# Designing a minibinder for a nucleotidyl transferase domain

A phenylalanine juts from a helix of our target, a polymerase nucleotidyl transferase domain-containing protein from the Microgenomates group. Facing it is a 90-residue helical minibinder. All structures and outcomes here are computed, and none has been tested by experiment.

Target sequence: MIVNPFEPELIDKMSQVLKKNDVVYAGIFGSYAKNMQKNESDIDLLIEFNPHKRKTLFDMEDIQYELQNIFNKKVDLVTKNSLNKYIKNEIENSVKVIYG

Starting binder: SKEKLKEKKIKSMEPENAFGDEPKASEKIDSPEDHLKYFKKFYKESVKNIKKYFPLFFSKAFVDKFIRLFTRQYKIRKRLLEKLIKKLNQ

Backbone model:
């Protein structure tokens, strides 16, 4: 089943998880942002943490796990400031901002 | 000190530091294809260094989990770069 991650109730649940984990920017990119998703498609999120909070790959895994429970889909996170410029520019051309 | 070395390893687990040693433009990597080749080498060296040095401070279970998380991020970033290369070659 294809989930609609832009449904307001799902946006609210996702935003609560992200904000409690010190995420100050979030956007959906990839197939779901381009409306090209298939049943097997992962949900791709671009995030930024509060720069004054120490966050690691362990925190990213915790967030991915919580979001996967909300969407019943694999959720892949990447952080905006840790991307090389080629990938960053490509993502930013298609991202649908949730907040930030 | 041993405490300072451990803190340095913890800091290297932050996303901006774990992938902060990617090629810079000044290293004559002018294309996504060349960046992909370097990124694969970077991953192999990073895992090798994690396996060599992290066990000095962390349990085997912790190190194995961190390697899995690092590898997941590598695969996501590799996939994104590969898609960009394919788009540019069309």
């Amino acid at each position: 089943m294809i989930v609609n991650p832009f449904e307001p109730e799902l946006i609210d649940k996702m935003s609560q998880v992200l904000k409690k984990n010190d995420v100050v920017y979030a956007g959906i990119f990839g197939s779901y942002a381009k409306n090209m998703q298939k049943n097997e498609s992962d949900i791709d999120l671009l995030i930024e943490f509060n720069p004054h909070k120490r966050k690691t790959l362990f925190d990213m895994e915790d967030i991915q796990y919580e979001l996967q429970n909300i969407f019943n889909k694999k959720v892949d996170l990447v952080t905006k400031n840790s991307l090389n410029k080629y990938i960053k520019n490509e993502i930013e051309n298609s991202v649908k901002v949730i907040y930030g | 000190s041993k405490e300072k070395l451990k803190e340095k390893k913890i800091k290297s687990m932050e996303p901006e530091n774990a992938f902060g040693d990617e090629p810079k433009a000044s290293e004559k990597i002018d294309s996504p294809e060349d960046h992909l080749k370097y990124f694969k080498k970077f991953y192999k060296e990073s895992v090798k260094n994690i396996k060599k040095y992290f066990p000095l401070f962390f349990s085997k279970a912790f190190v194995d989990k961190f390697i899995r998380l690092f590898t997941r991020q590598y695969k996501i970033r590799k996939r994104l770069l590969e898609k960009l290369i394919k788009k540019l070659n069309q």

That phenylalanine is the target's F58, next to L57. The site continues across a strand carrying D76 to a loop and helix bearing N84 and Y86. Each round makes one or more swaps in the baseline, the best design so far, and is judged against it.

## Round 1: E14H

The binder's E14, in a loop, rests against the target's R54 and forms a salt bridge with it. Does predicted binding rise after E14H?

Prediction: No, it falls, so the starting design stays.

H14 hydrogen-bonds to the target's K55 backbone instead. R54 also loses its bridge to the binder's E7, and the binder's M13 loses a backbone hydrogen bond to target L57. A mostly neutral histidine probably cannot hold the arginine as glutamate does.

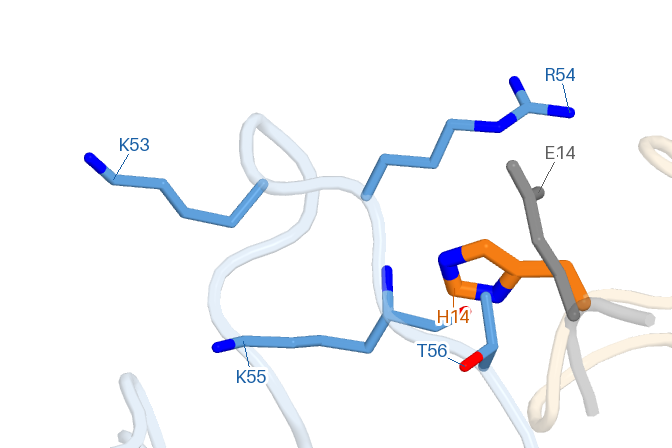
E14H beside target K53, R54, K55 and T56, with the old side chain gray, the new one orange and target residues blue. These views use one predicted model apiece and draw its polar contacts as dashes; the text follows the consensus of the predictions, so the two can differ.

## Round 2: F66W and R79H

In the binder's fourth helix, F66 lies against target L57 and F58, while R79 forms salt bridges with target D44 and D76. How would you describe the impact of F66W with R79H?

Prediction: Negative, most likely, and both are dropped.

W66 keeps the same neighbours, but H79 has no lasting target contact. The lost charge pairing is a plausible cause, though the bulkier tryptophan may share the blame.

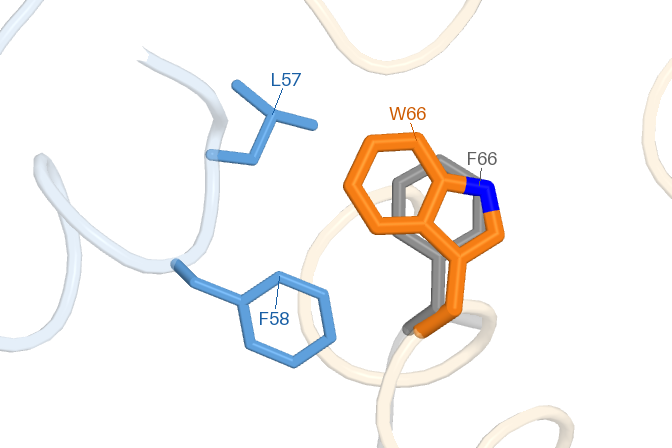
F66W with target L57 and F58.

## Round 3: P15L and S31F

The binder's P15, in its second helix, nestles among target T56, L57, M60 and T79. Its loop residue S31 grazes target Y86. Are P15L and S31F together favourable or unfavourable?

Prediction: Unfavourable, so neither is kept.

F31 makes a backbone hydrogen bond to Y86, but L15 loses hold of the target, and both bridges to target R54 disappear. Proline's compact, rigid ring may position this whole stretch, although the paired swap leaves that uncertain.

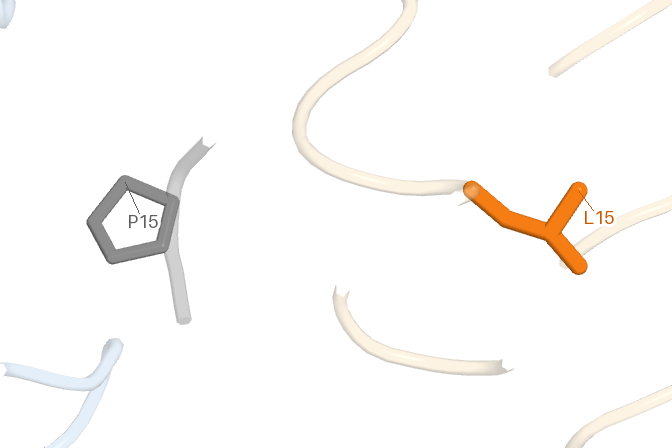
P15L, with the old binder overlaid on the new pose and no target residue near enough to draw.

## Round 4: K9I and H35Q

K9, in the binder's first helix, makes no persistent target contact. H35, in the third, touches and hydrogen-bonds to target N84. Do K9I and H35Q help or hurt?

Prediction: They help, and both enter the baseline.

I9 stays out of the interface. Q35 gives up the hydrogen bond but lies against both N84 and Y86 of the target. A flexible polar side chain may fit this corner better, yet neither swap can claim the gain alone.

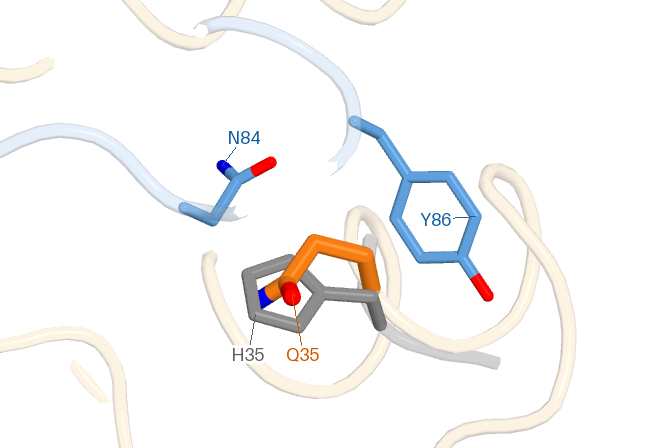
H35Q with target N84 and Y86.

## Round 5: K2R

K2, near the start of the binder's first helix, has no regular partner on the target. Would you expect K2R to improve, impair or maintain binding?

Prediction: It likely maintains it, and the baseline stands.

R2 finds no partner either. Exchanging positive side chains away from the interface presumably changes little.

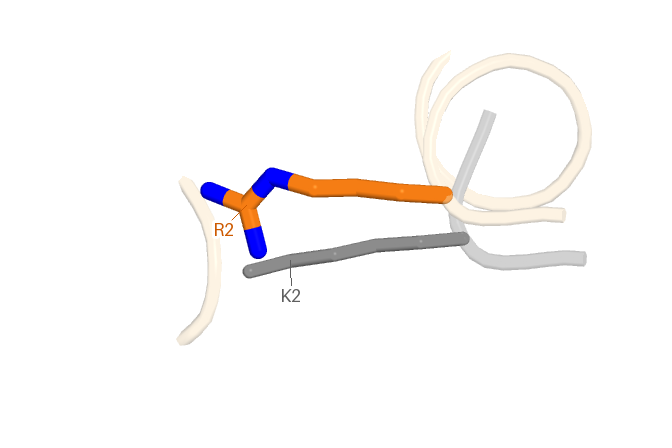
K2R, with no target residue near enough to draw.

## Round 6: K65T

The binder's K65, in the fourth helix, leans on target F58. Does predicted binding rise after K65T?

Prediction: No, it stays about flat, so K65 remains.

T65 still touches F58, which suggests that this contact needs neither lysine's length nor its charge.

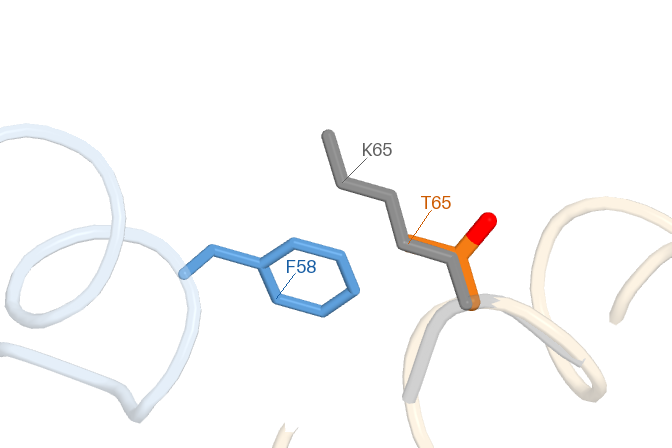
K65T with target F58.

## Round 7: L69V and L80D

Along the same binder helix, L69 meets target L57, F58 and E61, while L80 meets target F29 and I87. What impact would you expect from L69V with L80D?

Prediction: Negligible, most likely, and the baseline is unchanged.

V69 keeps leucine's partners, while D80 touches only I87. The binder's Q73 gains contacts with target M60 and Q64, perhaps offsetting the loss of F29.

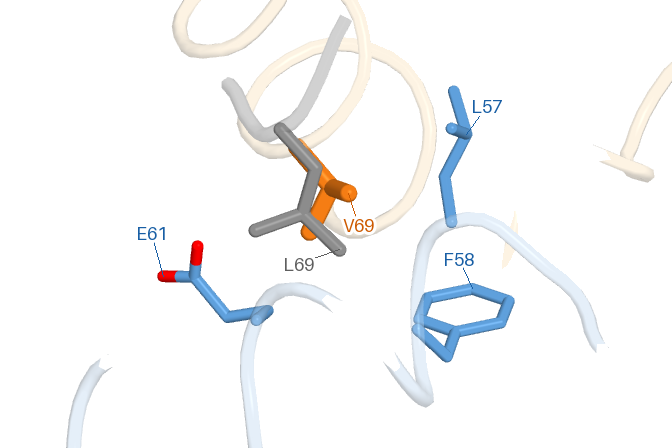
L69V with target L57, F58 and E61.

## Round 8: M13Y

M13, in the binder's first helix, touches target T56 and forms a backbone-to-backbone hydrogen bond with target L57. Is M13Y favourable or unfavourable?

Prediction: Neither; it looks neutral and is not kept.

Y13 only brushes L57. The binder's E14 leaves its bridge with target R54, but now touches T56 and hydrogen-bonds to the L57 backbone. The neighbour appears to take over methionine's role.

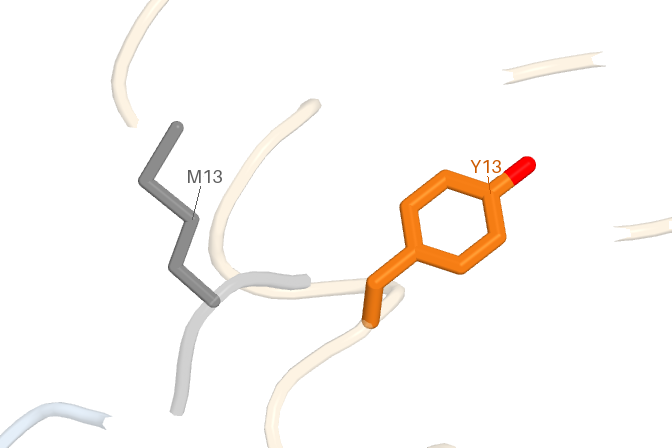
M13Y, with the old binder overlaid on the new pose and no target residue near enough to draw.

## Round 9: M13R and R72W

Besides M13, with its hold on target T56 and L57, consider R72 in the binder's fourth helix. It bridges to target E61 and D76, touches Q64, and hydrogen-bonds to Q68 and the V75 backbone. Do M13R and R72W help or hurt?

Prediction: Neither, so the baseline stands.

R13 preserves methionine's contacts. W72 spreads across target M60, E61, Q64 and L77 and hydrogen-bonds to D76, while the binder's K65 picks up a bridge to E61. Broad aromatic contact plausibly compensates for the lost charge.

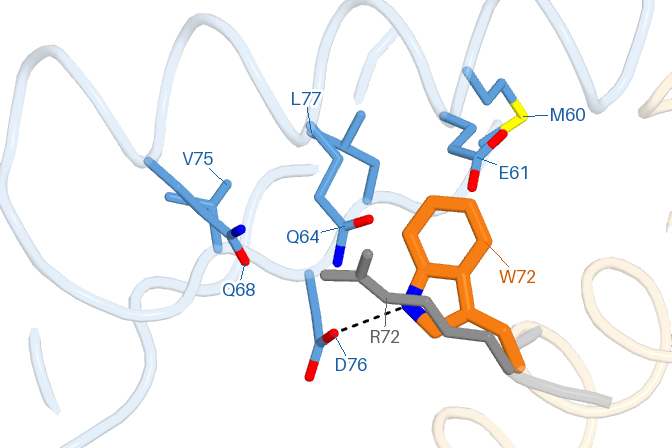
R72W with target M60, E61, Q64, Q68, V75, D76 and L77.

## Round 10: L69A

Return to the binder's L69, against target L57, F58 and E61. Is L69A likely to improve, impair or maintain binding?

Prediction: It likely maintains it, and L69 stays.

A69 reaches L57 and E61 but not F58, and the binder's R72 loses its E61 bridge. As with valine, a smaller nonpolar side chain seems sufficient.

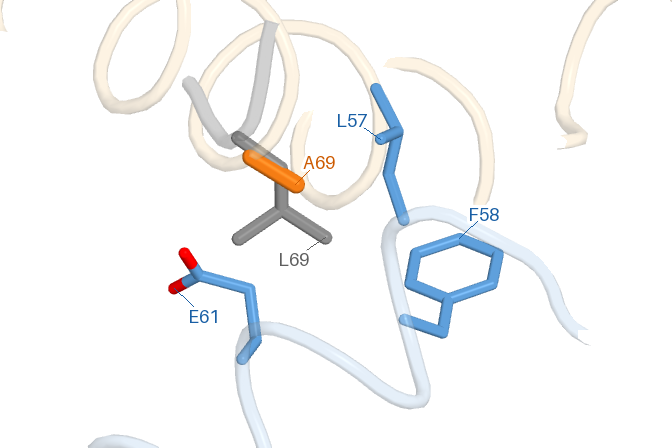
L69A with target L57, F58 and E61.

## Round 11: D21N and I76K

D21, in the binder's second helix, touches target L83 and N84. The binder's I76, in the fourth, sits against the target's D76. Does predicted binding rise after D21N with I76K?

Prediction: No, it falls, and both are discarded.

K76 forms salt bridges with target D44 and D76 and touches V78. However, N21 loses its contacts, and the binder's R72 lets go of target Q64, Q68 and V75. The new bridges apparently fail to repay these losses, and either swap could be responsible.

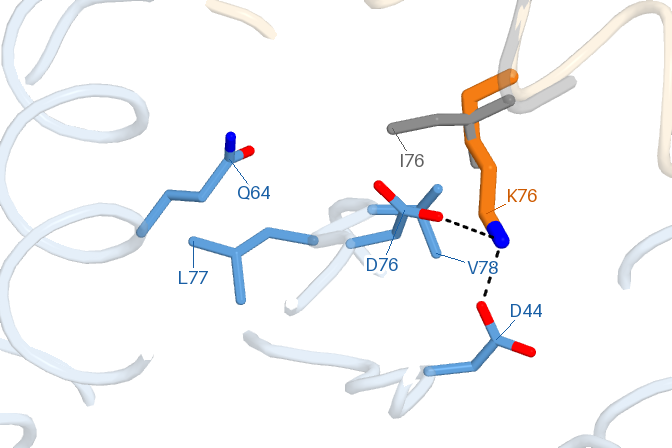
I76K with target D44, Q64, D76, L77 and V78.

## Round 12: I76D

Now only the binder's I76, against target D76, changes. How would you describe the impact of I76D?

Prediction: Strongly negative, most likely, so isoleucine stays.

The new aspartate sits close to the target's own, and the binder's R72 loses its hydrogen bond to the target's V75 backbone. Repulsion between the carboxylates is the likely reason.

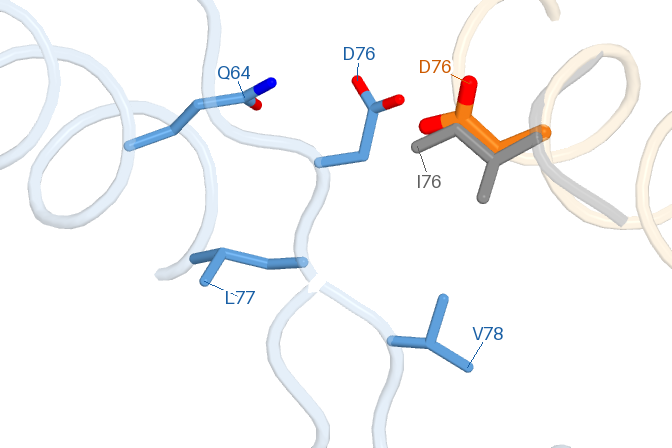
I76D with target Q64, D76, L77 and V78.

## Round 13: Q35N and L69E

The binder's Q35 rests on target N84 and Y86, and its L69 on target L57, F58 and E61. Are Q35N and L69E together favourable or unfavourable?

Prediction: Very unfavourable, and neither is retained.

N35 hydrogen-bonds to N84 and still touches Y86. E69 loses L57 and brings negative charge close to E61, while the binder's R72 loses its bonds to target E61, Q68 and V75. Since valine and alanine are tolerated at 69, charge is the leading suspect, though Q35N may contribute.

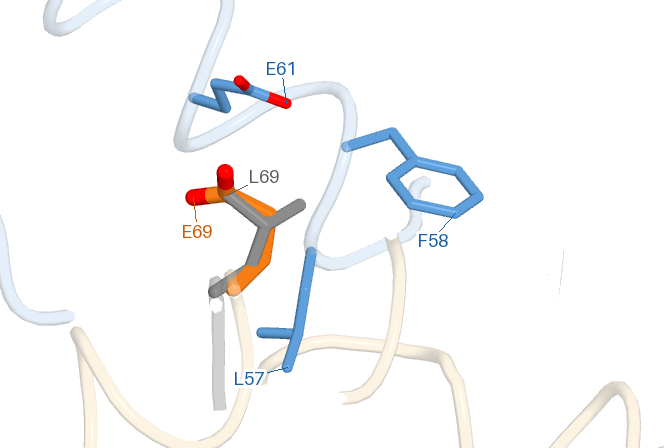
L69E with target L57, F58 and E61.

## Round 14: F66M

The binder's F66 presses its ring against target L57 and F58. Does F66M help or hurt?

Prediction: It hurts badly, so F66 remains.

M66 touches the same residues, so its partners alone do not explain the drop. Elsewhere, the binder's P15 loses target L57, and R72 loses target E61 and Q64. Phenylalanine's particular shape may seat the helix, which would also fit the earlier result with tryptophan.

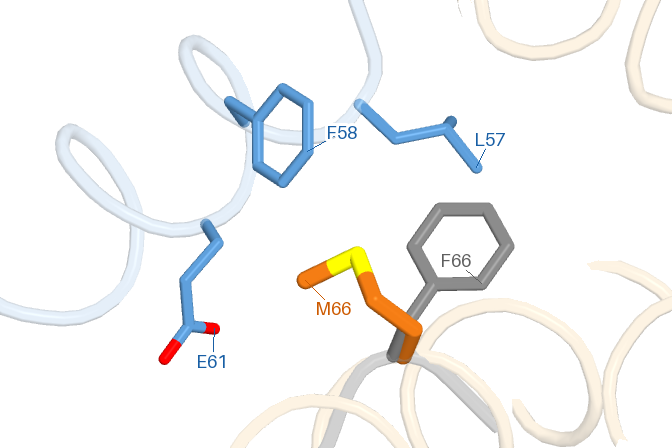
F66M with target L57, F58 and E61, the old binder overlaid on the new pose.

## Round 15: P23V

P23, in the binder's second helix, has no sustained target contact. Would you expect P23V to improve, impair or maintain binding?

Prediction: It likely improves it, and V23 joins the baseline.

V23 settles against target S82 and L83. The binder's E22 and S26 now reach target N84, with E22 forming a hydrogen bond, although R72 loses its bridge to target E61. Removing proline may let the helix lie closer to this loop, with valine supplying nonpolar contact.

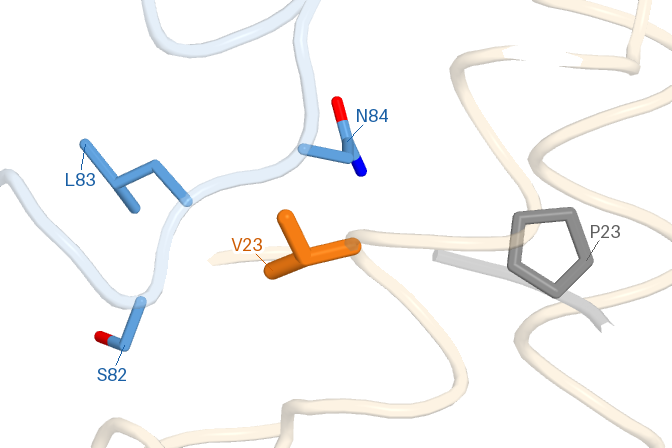
P23V with target S82, L83 and N84, the old binder overlaid on the new pose.

## Round 16: E16R and R68M

The binder's E16, in the second helix, skims target N81 and S82. R68, in the fourth, skims target E61. Does predicted binding rise after E16R with R68M?

Prediction: No, it stays about level, and neither is kept.

R16 hydrogen-bonds to the target's P51 backbone, while M68 remains marginal. The binder's R72 regains target E61 but loses Q64 and V75. These small exchanges may cancel.

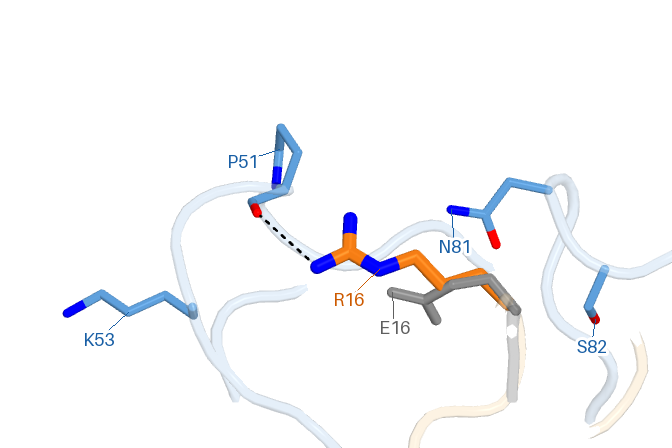
E16R with target P51, K53, N81 and S82.

## Round 17: E14D and R77Q

The binder's E14 pairs with target R54. Its R77, in the fourth helix, hydrogen-bonds to the side chain and backbone of target S82 and touches S82, L83 and I87. What impact would you expect from E14D with R77Q?

Prediction: Negative, most likely, so the baseline holds.

Q77 preserves most of arginine's contacts. D14 only grazes target K55 and T56, and R54 loses its bridges to both binder positions 7 and 14. Aspartate is probably too short, echoing the loss with histidine, though it is not tested alone.

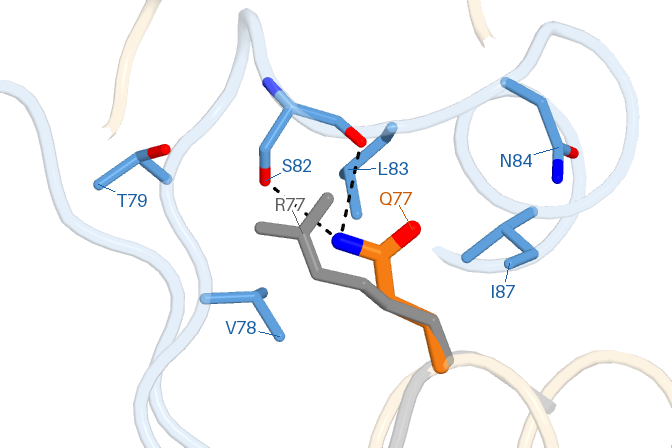
R77Q with target V78, T79, S82, L83, N84 and I87.

## Round 18: R77K and K87N

The binder's R77 holds target S82, L83 and I87, while its K87, farther along the helix, bridges to target E90. Are R77K and K87N together favourable or unfavourable?

Prediction: Neither; the pair looks neutral and is not adopted.

K77 keeps a hydrogen bond to S82 and contact with L83, while N87 has no lasting partner. The bridge to E90 seems dispensable.

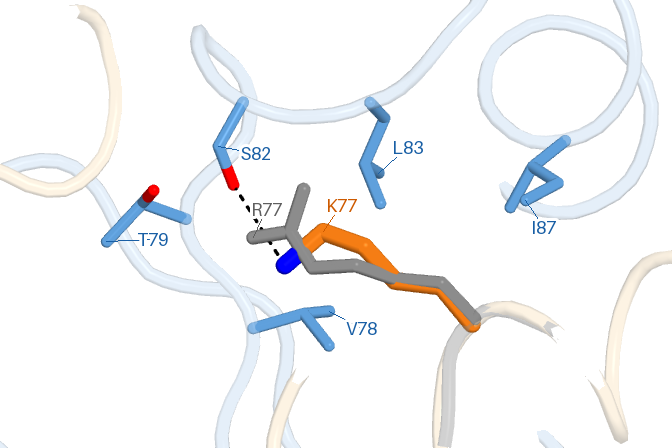
R77K with target V78, T79, S82, L83 and I87.

## What this target wants

The best design comes from round 15 and carries K9I, P23V and H35Q. It is predicted to bind far better than the start, with a confidently modelled interface.

Final binder: SKEKLKEKIIKSMEPENAFGDEVKASEKIDSPEDQLKYFKKFYKESVKNIKKYFPLFFSKAFVDKFIRLFTRQYKIRKRLLEKLIKKLNQ

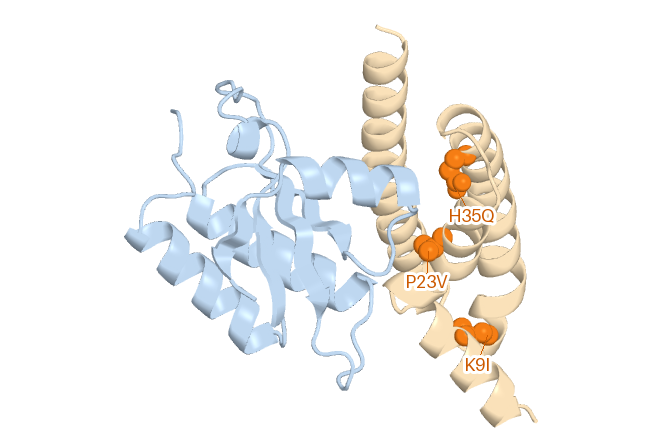
The whole final complex, with the target pale blue, the binder pale orange and side chains that differ from the start as orange spheres.

The predictions favor nonpolar cover for the target's L57 and F58, above all phenylalanine at binder position 66. Position 69 accepts leucine, valine or alanine. Nearby, they favor keeping the binder's P15 against target T56 and M60, and a full-length glutamate at 14 for target R54.

Around the target's D76, the favored binder arrangement is isoleucine at 76, flanked by arginine at 79 and arginine or tryptophan at 72. Along target S82 to Y86, the predictions favor valine at binder position 23, a long hydrogen-bond donor at 77, and glutamine at 35, though that glutamine's gain comes together with K9I.

Avoid acidic side chains at binder position 76 and probably 69, where they face the target's D76 and E61. Be wary, too, of judging a swap by its contacts alone: methionine at 66 keeps phenylalanine's partners, yet is predicted to bind far worse.